The target was a PIN domain protein from Leptospira, the toxin component of a toxin-antitoxin system.

Target sequence (residues cited without a prefix): MPANLLADGNVDIRIVRELGNFGYIVHSISEDYKGLSDYQIIQLAKRLDSVILTLDKDFGEWVFSHKEDSLGVIFLRYDAKEYQKITVSLTKLLELHDVNLKGKFAILTLTKVRIREIHL

Starting antibody Fv (heavy chain H: and light chain L:, each numbered sequentially): VH: QVQLVQSGAEVKKPGSSVKVSCKASGGDLGRAIISWVRQAPGQGLEYLGEVTLRSGKTNYNKKFKGRVTITADKSTSTAYMELSSLRSEDTAVYYCARGNLIRGFVPEQKYYWGQGTMVTVSS VL: DVVMTQSPLSLPVTLGQPASISCRSSQSELHSGVNNQLNWFQQRPGQSPRRLIYKVSNRDSGVPDRFSGSGSGTDFTLKISRVEAEDVGVYYCMQWLVTTDTFGQGTKLEIK

Modelled complex:
């Protein structure tokens, strides 16, 4: 069973909907949790047992620099017009890596993935 | 259908511990979060904490941190709540509950409660 | 620590008349984004609670449309447009917060 996802406010709602159509549970900051600080988003992801999905590399670097090794982060890099293609790439990543994205920072494009460990 | 079935009533002495079970069935058990809430006689509801059945990830009310231990057995889809160092004011009905508080394309939006477990602490 | 304050605590109502229950959150230090996680529960005498309303204004499946929720910021209201005998019980608001859940103290609705 793939991990739950927490979509940061910069994630296209169409990606959230498509992931839901594929059977993923996706929590949405933009729909339900607007106005949270980065710290609160991290605490929310922990409470929801979710991997964070974001387009904001500064947020991803914040998680890495604070060594939040209980979290997983997926950073998406794609052109907005290709939201369907990046969604397919994302499902492939989730299926290949099981639910074991906790403690990892993944950079995902349409064709490539780069994964780094978040640890002390 | 989602069901939460709890263990039976218990009578305990001060200073002892109690462990209440909550067996979940139905719905998407793989991502279920089981919360524990208690209600003293004639009083309101009080949140204790929660556990995600699949991962065992917990979250606790700070008021009870150190006395409450919440665990999960994913092979039986059962959550457990253990309260230690019991006092008379811990006399209450203890409920487990399952809710989906999250939006997205998530099919289940209901909040379900177990039948309650009466724990009486008396000397 | 966040406190949820309900008003009134006791609400005697004549059958067929409307009822209104207020809930206020003390979370002045949190952003408004978490305020939309406000739920209402009903507990009939001798029963486990059940959820009526989630996210301020959304009725759970099977909840009669005479129940409605509203509010924003820190102030929330549950309304019953026409009270029926089966509505007797205690009503709780609950705010789901980032780190914990917090219940109001309850409002006992009775038929007078």

Every structure and binding effect described here was computed, and none was measured.

## Variant 1: H:Glu50 and L:Gln37

Changing H:glutamate 50 to glutamine and L:glutamine 37 to tyrosine decreased predicted affinity relative to the starting design, which remained the template (the best design so far). H:Glu50 had formed a salt bridge with Arg47, which neutral glutamine cannot do. L:Gln37 had hydrogen-bonded to the Asp32 backbone and rested against Tyr33. The variant could not be placed reliably on the target, and either substitution may have been responsible.

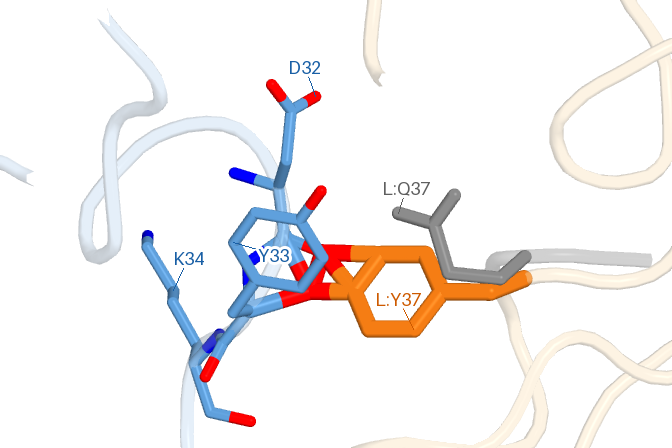
L:glutamine 37 to tyrosine near Asp32, Tyr33 and Lys34, with the old side chain gray, the new one orange and target residues blue. Throughout, dashed lines are the polar contacts of just the one model drawn; the text counts only contacts that most of the models share.

## Variant 2: H:Ile102 and L:Trp96

With H:isoleucine 102 changed to threonine and L:tryptophan 96 to isoleucine, the modelled interaction got stronger, and both substitutions entered the template.

H:Ile102 had touched His27, Tyr33 and Leu48, whereas threonine found no lasting partner. L:Trp96 had lain against Tyr33, Leu44, Arg47 and Leu48, whereas isoleucine only grazed Tyr33 and Arg47. Elsewhere, L:Gln37 lost its bond to the Asp32 backbone, but the backbones of H:Arg103 and H:Gly104 gained hydrogen bonds to His27, as did that of L:Val34 to Lys34. The smaller side chains may have let the loops settle differently.

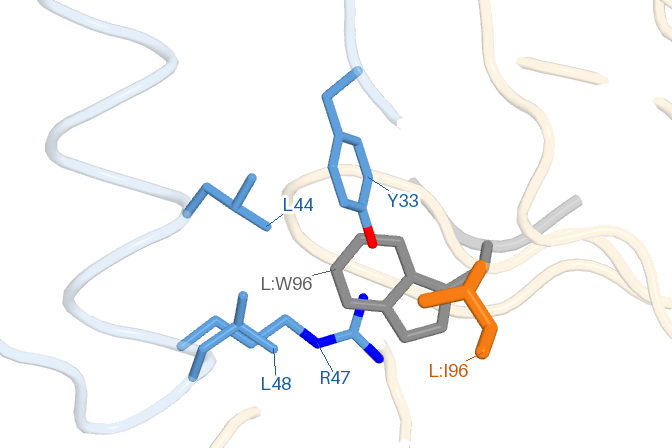
L:tryptophan 96 to isoleucine, with Tyr33, Leu44, Arg47 and Leu48.

## Variant 3: L:Val34 and L:Gln37

Two CDR-L1 substitutions, L:valine 34 to glycine and L:glutamine 37 to phenylalanine, weakened the modelled interaction and were dropped. L:Val34 had shared a backbone hydrogen bond with Lys34, while L:Gln37 had bonded to Asp32 and leaned on Tyr33. No dependable structure emerged, but phenylalanine lacks glutamine's hydrogen-bonding amide, and glycine may have loosened the loop.

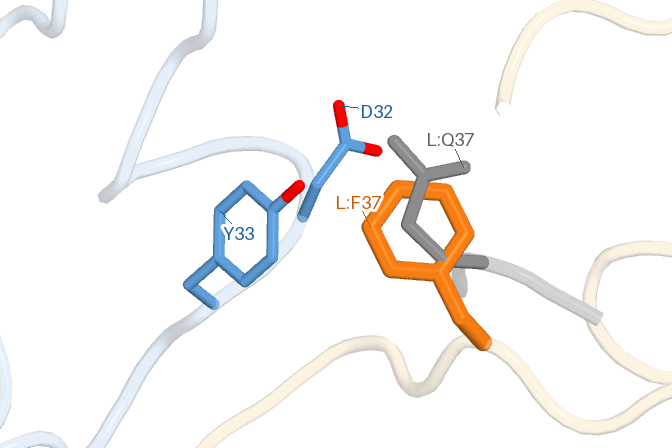
L:glutamine 37 to phenylalanine beside Asp32 and Tyr33.

## Variant 4: L:Val98

Changing L:valine 98 to proline in CDR-L3 left predicted affinity about the same, so the template kept valine. Proline preserved the hydrophobic contacts with Leu36 and Leu44, while L:Thr99 took over the contact with Gln43. CDR-H3 traded backbone bonding to His27 for bonding to Val26, and H:Arg54 left Met1. These gains and losses apparently balanced.

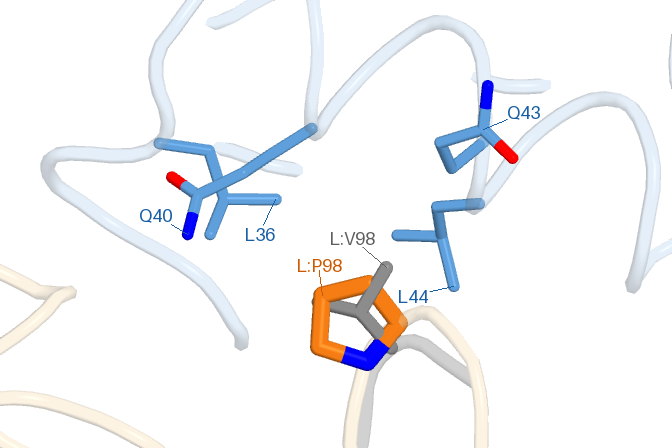
L:valine 98 to proline among Leu36, Gln40, Gln43 and Leu44.

## Variant 5: L:Val34 and L:Asn36

This variant combined L:valine 34 to tryptophan with L:asparagine 36 to tyrosine. Predicted affinity decreased sharply, and neither was kept. The original residues had made backbone-to-backbone hydrogen bonds with Lys34 and Asp32, respectively. Bulky rings may have prevented that close approach, although the model was too uncertain to show it.

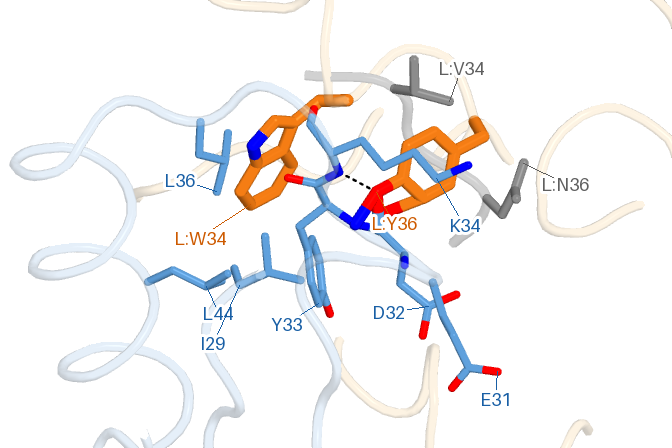
L:valine 34 to tryptophan and L:asparagine 36 to tyrosine near Asp32, Tyr33, Lys34 and Leu36.

## Variant 6: H:Lys57 and L:Val34

Pairing H:lysine 57 to aspartate with L:valine 34 to tyrosine made the modelled interaction weaker, and the template stood. H:Lys57 in CDR-H2 had rested on Asp49, so aspartate plausibly brought like charges together. Tyrosine could also have disturbed the backbone bond from L:Val34 to Lys34. The new contacts remained unresolved.

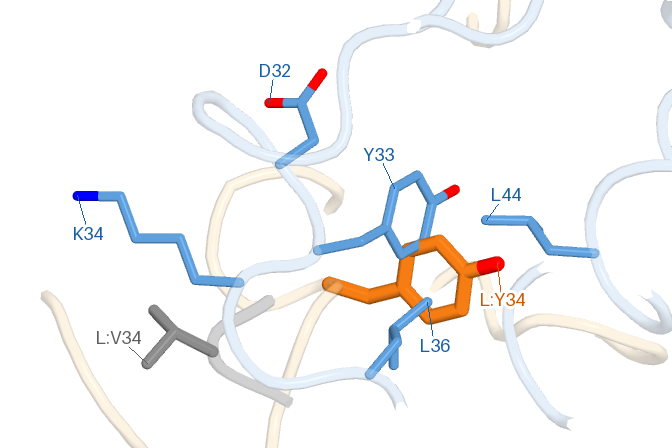
L:valine 34 to tyrosine, overlaid on the template's pose near Asp32, Tyr33, Lys34 and Leu36.

## Variant 7: H:Arg31 and L:Asp101

Changing H:arginine 31 to tyrosine and L:aspartate 101 to tryptophan brought a large decrease in predicted affinity, and both were discarded. H:Arg31 in CDR-H1 had touched Met1 and Ile25 and hydrogen-bonded to the Gly23 backbone. L:Asp101 in CDR-L3 had formed a salt bridge with Arg47. No trustworthy arrangement was found, but tryptophan could not have supplied that negative charge.

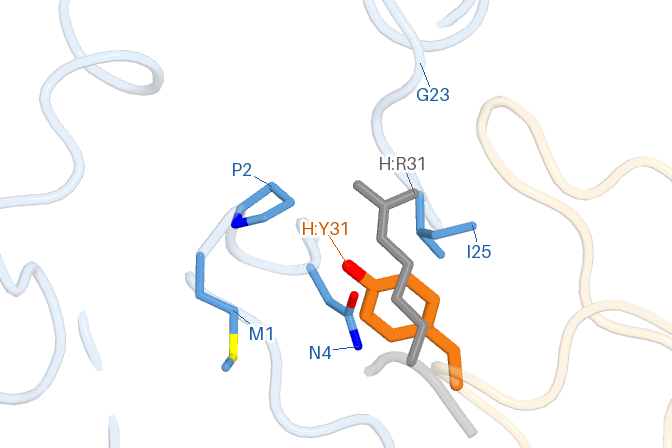
H:arginine 31 to tyrosine, with Met1, Asn4, Gly23 and Ile25.

## Variant 8: H:Val106 and L:Asp101

Next came H:valine 106 to leucine with L:aspartate 101 to glutamine. The modelled interaction got much weaker, leaving the template unchanged. H:Val106 in CDR-H3 had sat against Ile25, and the variant's own placement was uncertain. Both replacements of L:Asp101 had removed the charge facing Arg47, suggesting that this salt bridge mattered, though neither was tested alone.

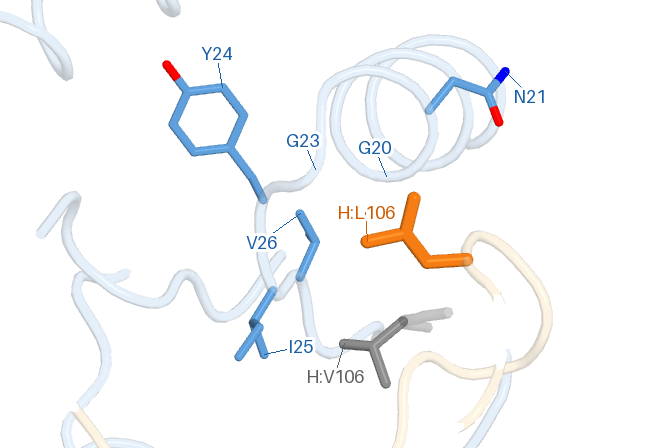
H:valine 106 to leucine, superimposed on the template's pose near Gly23, Tyr24, Ile25 and Val26.

## Variant 9: H:Phe105

A single CDR-H3 substitution, H:phenylalanine 105 to glycine, greatly increased predicted affinity and joined the template.

The ring's contacts with Val16 and Arg17 disappeared, but the backbone hydrogen bond to Val26, on a target strand, survived. H:Thr102 also gained a backbone bond to Val26, while H:Arg103 and H:Gly104 lost theirs to His27. In CDR-H2, H:Arg54 exchanged its Met1 contact for a hydrogen bond to the Pro2 backbone and a salt bridge with Asp49. Small, flexible glycine probably helped CDR-H3 fit along the strand.

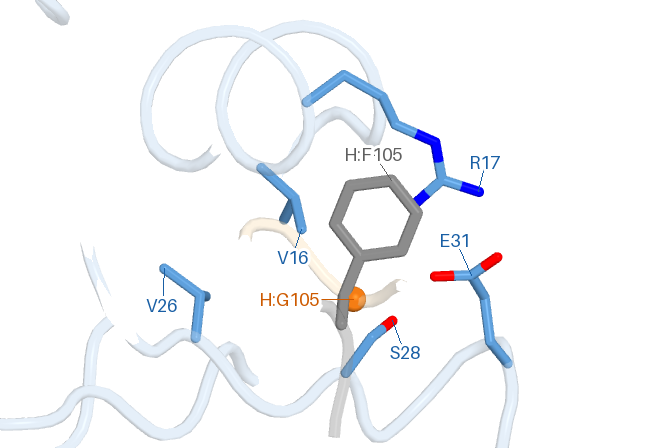
H:phenylalanine 105 to glycine beside Val16, Arg17 and Val26.

## Variant 10: H:Gly105 and H:Val106

When H:glycine 105 was changed to tyrosine and H:valine 106 to isoleucine, predicted affinity decreased steeply, so neither was retained. Tyrosine reached Val16 and Arg17, as phenylalanine had, but both it and H:Thr102 lacked the template's backbone bonds to Val26. H:Val106 had brushed Arg17, while isoleucine made no consistent contact. Bonds from H:Arg31 to Gly23 and H:Arg54 to Pro2 also vanished. Ring packing seemed a poor trade for these hydrogen bonds.

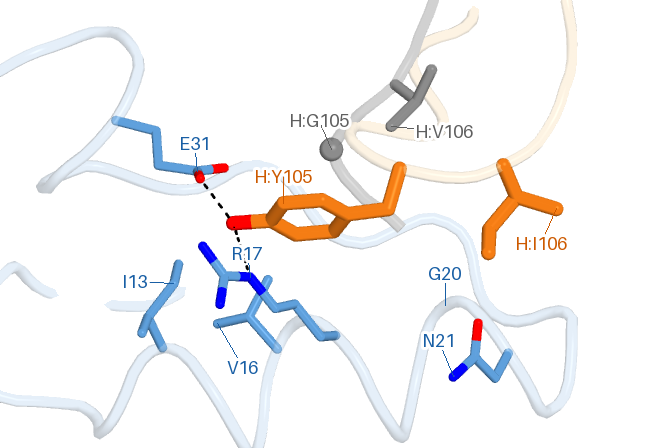
H:glycine 105 to tyrosine and H:valine 106 to isoleucine near Val16, Arg17 and Gly20, with the old binder overlaid on the new pose.

## Variant 11: H:Ser55

Changing H:serine 55 to tyrosine made the modelled interaction far weaker, and serine stayed. Its small hydroxyl-bearing side chain had hydrogen-bonded to Asp49. Tyrosine carries its hydroxyl much farther out on a rigid ring, which probably did not fit here, though no reliable complex was available to confirm this.

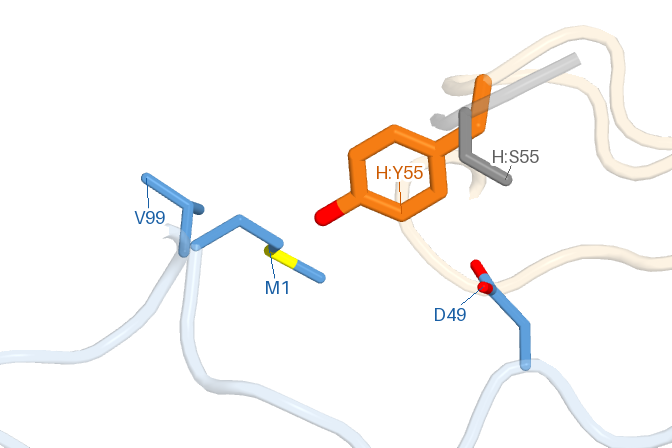
H:serine 55 to tyrosine, with Met1, Asp49 and Val99.

## Variant 12: H:Thr102 and L:Val98

Together, H:threonine 102 to phenylalanine and L:valine 98 to proline decreased predicted affinity, and the template held. Phenylalanine still touched His27 but lost threonine's backbone bond to Val26. H:Leu101 and H:Arg103 came away from Ile25, and the salt bridge from H:Arg54 to Asp49 broke. Proline kept Leu36, Gln40 and Leu44, losing only Gln43. Because it had been neutral in an earlier template, phenylalanine was the likelier cause.

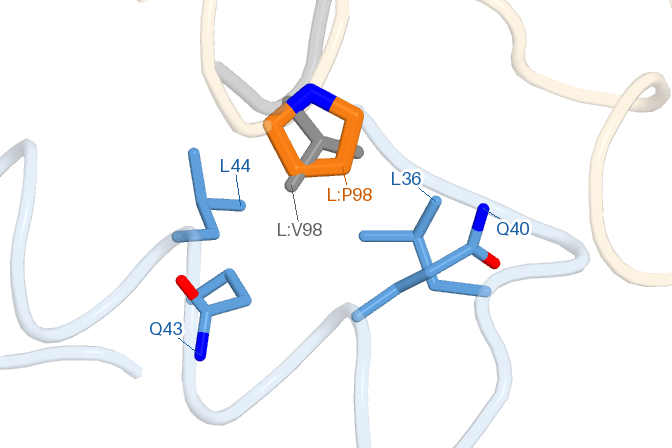
L:valine 98 to proline beside Leu36, Gln40, Gln43 and Leu44.

## Variant 13: H:Gly105 and L:Asn36

Combining H:glycine 105 to tyrosine with L:asparagine 36 to leucine greatly weakened the modelled interaction, and the pair was set aside. Tyrosine lay against Arg17 and this time kept its backbone bond to Val26. However, H:Thr102 again lost its own, H:Gly104 lost a bond to Arg17, and H:Leu101 left Ile25. Leucine swapped asparagine's faint Asp32 contact for packing against Tyr33. The result again suggested that a ring at H:105 disturbed the surrounding loop.

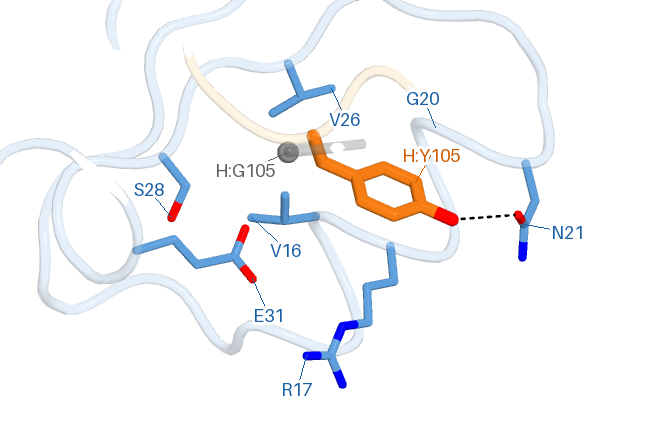
H:glycine 105 to tyrosine near Val16, Arg17 and Val26.

## Variant 14: H:Thr52 and L:Val98

With H:threonine 52 changed to isoleucine and L:valine 98 to proline, predicted affinity increased, and both were carried forward.

In CDR-H2, threonine had touched Asp49, whereas isoleucine met Leu48, a natural hydrophobic partner. Proline again retained Leu36, Gln40 and Leu44. H:Lys57 gained a bond to the Lys46 backbone, H:Leu101 reached His27, and H:Arg54 traded its Asp49 salt bridge for contact with Met1. H:Arg31 lost Met1 and Gly23. Proline's earlier neutrality pointed toward isoleucine, but the pair's contributions were not separated.

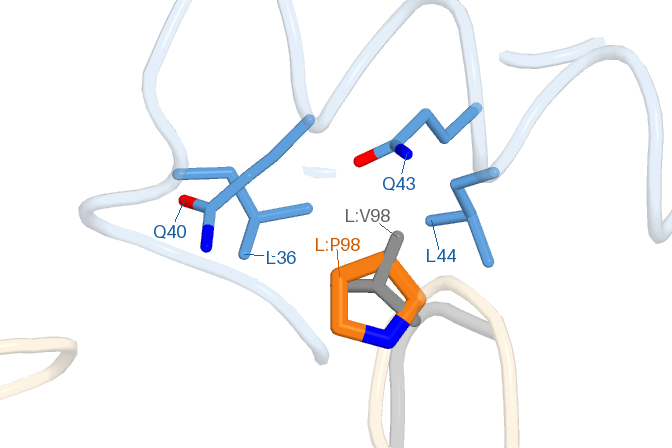
L:valine 98 to proline, shown with Leu36, Gln40, Gln43 and Leu44.

## The resulting design

Variant 14 was the best overall, with a confidently modelled interface and much higher predicted affinity than the start. It carried H:threonine 52 to isoleucine, H:isoleucine 102 to threonine, H:phenylalanine 105 to glycine, L:tryptophan 96 to isoleucine and L:valine 98 to proline.

Final sequence: VH: QVQLVQSGAEVKKPGSSVKVSCKASGGDLGRAIISWVRQAPGQGLEYLGEVILRSGKTNYNKKFKGRVTITADKSTSTAYMELSSLRSEDTAVYYCARGNLTRGGVPEQKYYWGQGTMVTVSS VL: DVVMTQSPLSLPVTLGQPASISCRSSQSELHSGVNNQLNWFQQRPGQSPRRLIYKVSNRDSGVPDRFSGSGSGTDFTLKISRVEAEDVGVYYCMQILPTTDTFGQGTKLEIK

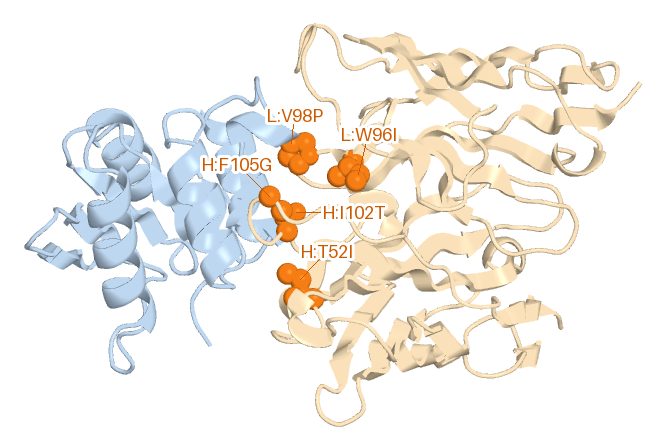
The whole final complex, with the target pale blue, the binder pale orange and side chains that differ from the start as orange spheres.

## What the predictions favored

Around Arg47, the predictions favored acidic side chains at H:50 and L:101, supported by hydrogen bonds from H:Tyr47 and the CDR-L3 backbone. Beside Asp49, they favored small, polar H:Ser55 and positively charged H:Lys57.

Along the strand containing Val26 and His27, they favored backbone hydrogen bonding through H:Thr102 and H:Gly104, with glycine at H:105. Modest hydrophobic residues suited the target's leucines, with H:Ile52 against Leu48 and valine or proline at L:98 against Leu36 and Leu44. Near Asp32, the best design kept polar L:Gln37 and a salt bridge from L:Lys55.

The main things to avoid were removing the charges facing Arg47 and adding aromatic bulk. The case against rings was clearest at H:55 and H:105, where single substitutions isolated the effect, and more tentative at H:102 and in CDR-L1. Overall, the predictions favored side chains compact enough to let the loop backbones reach the target.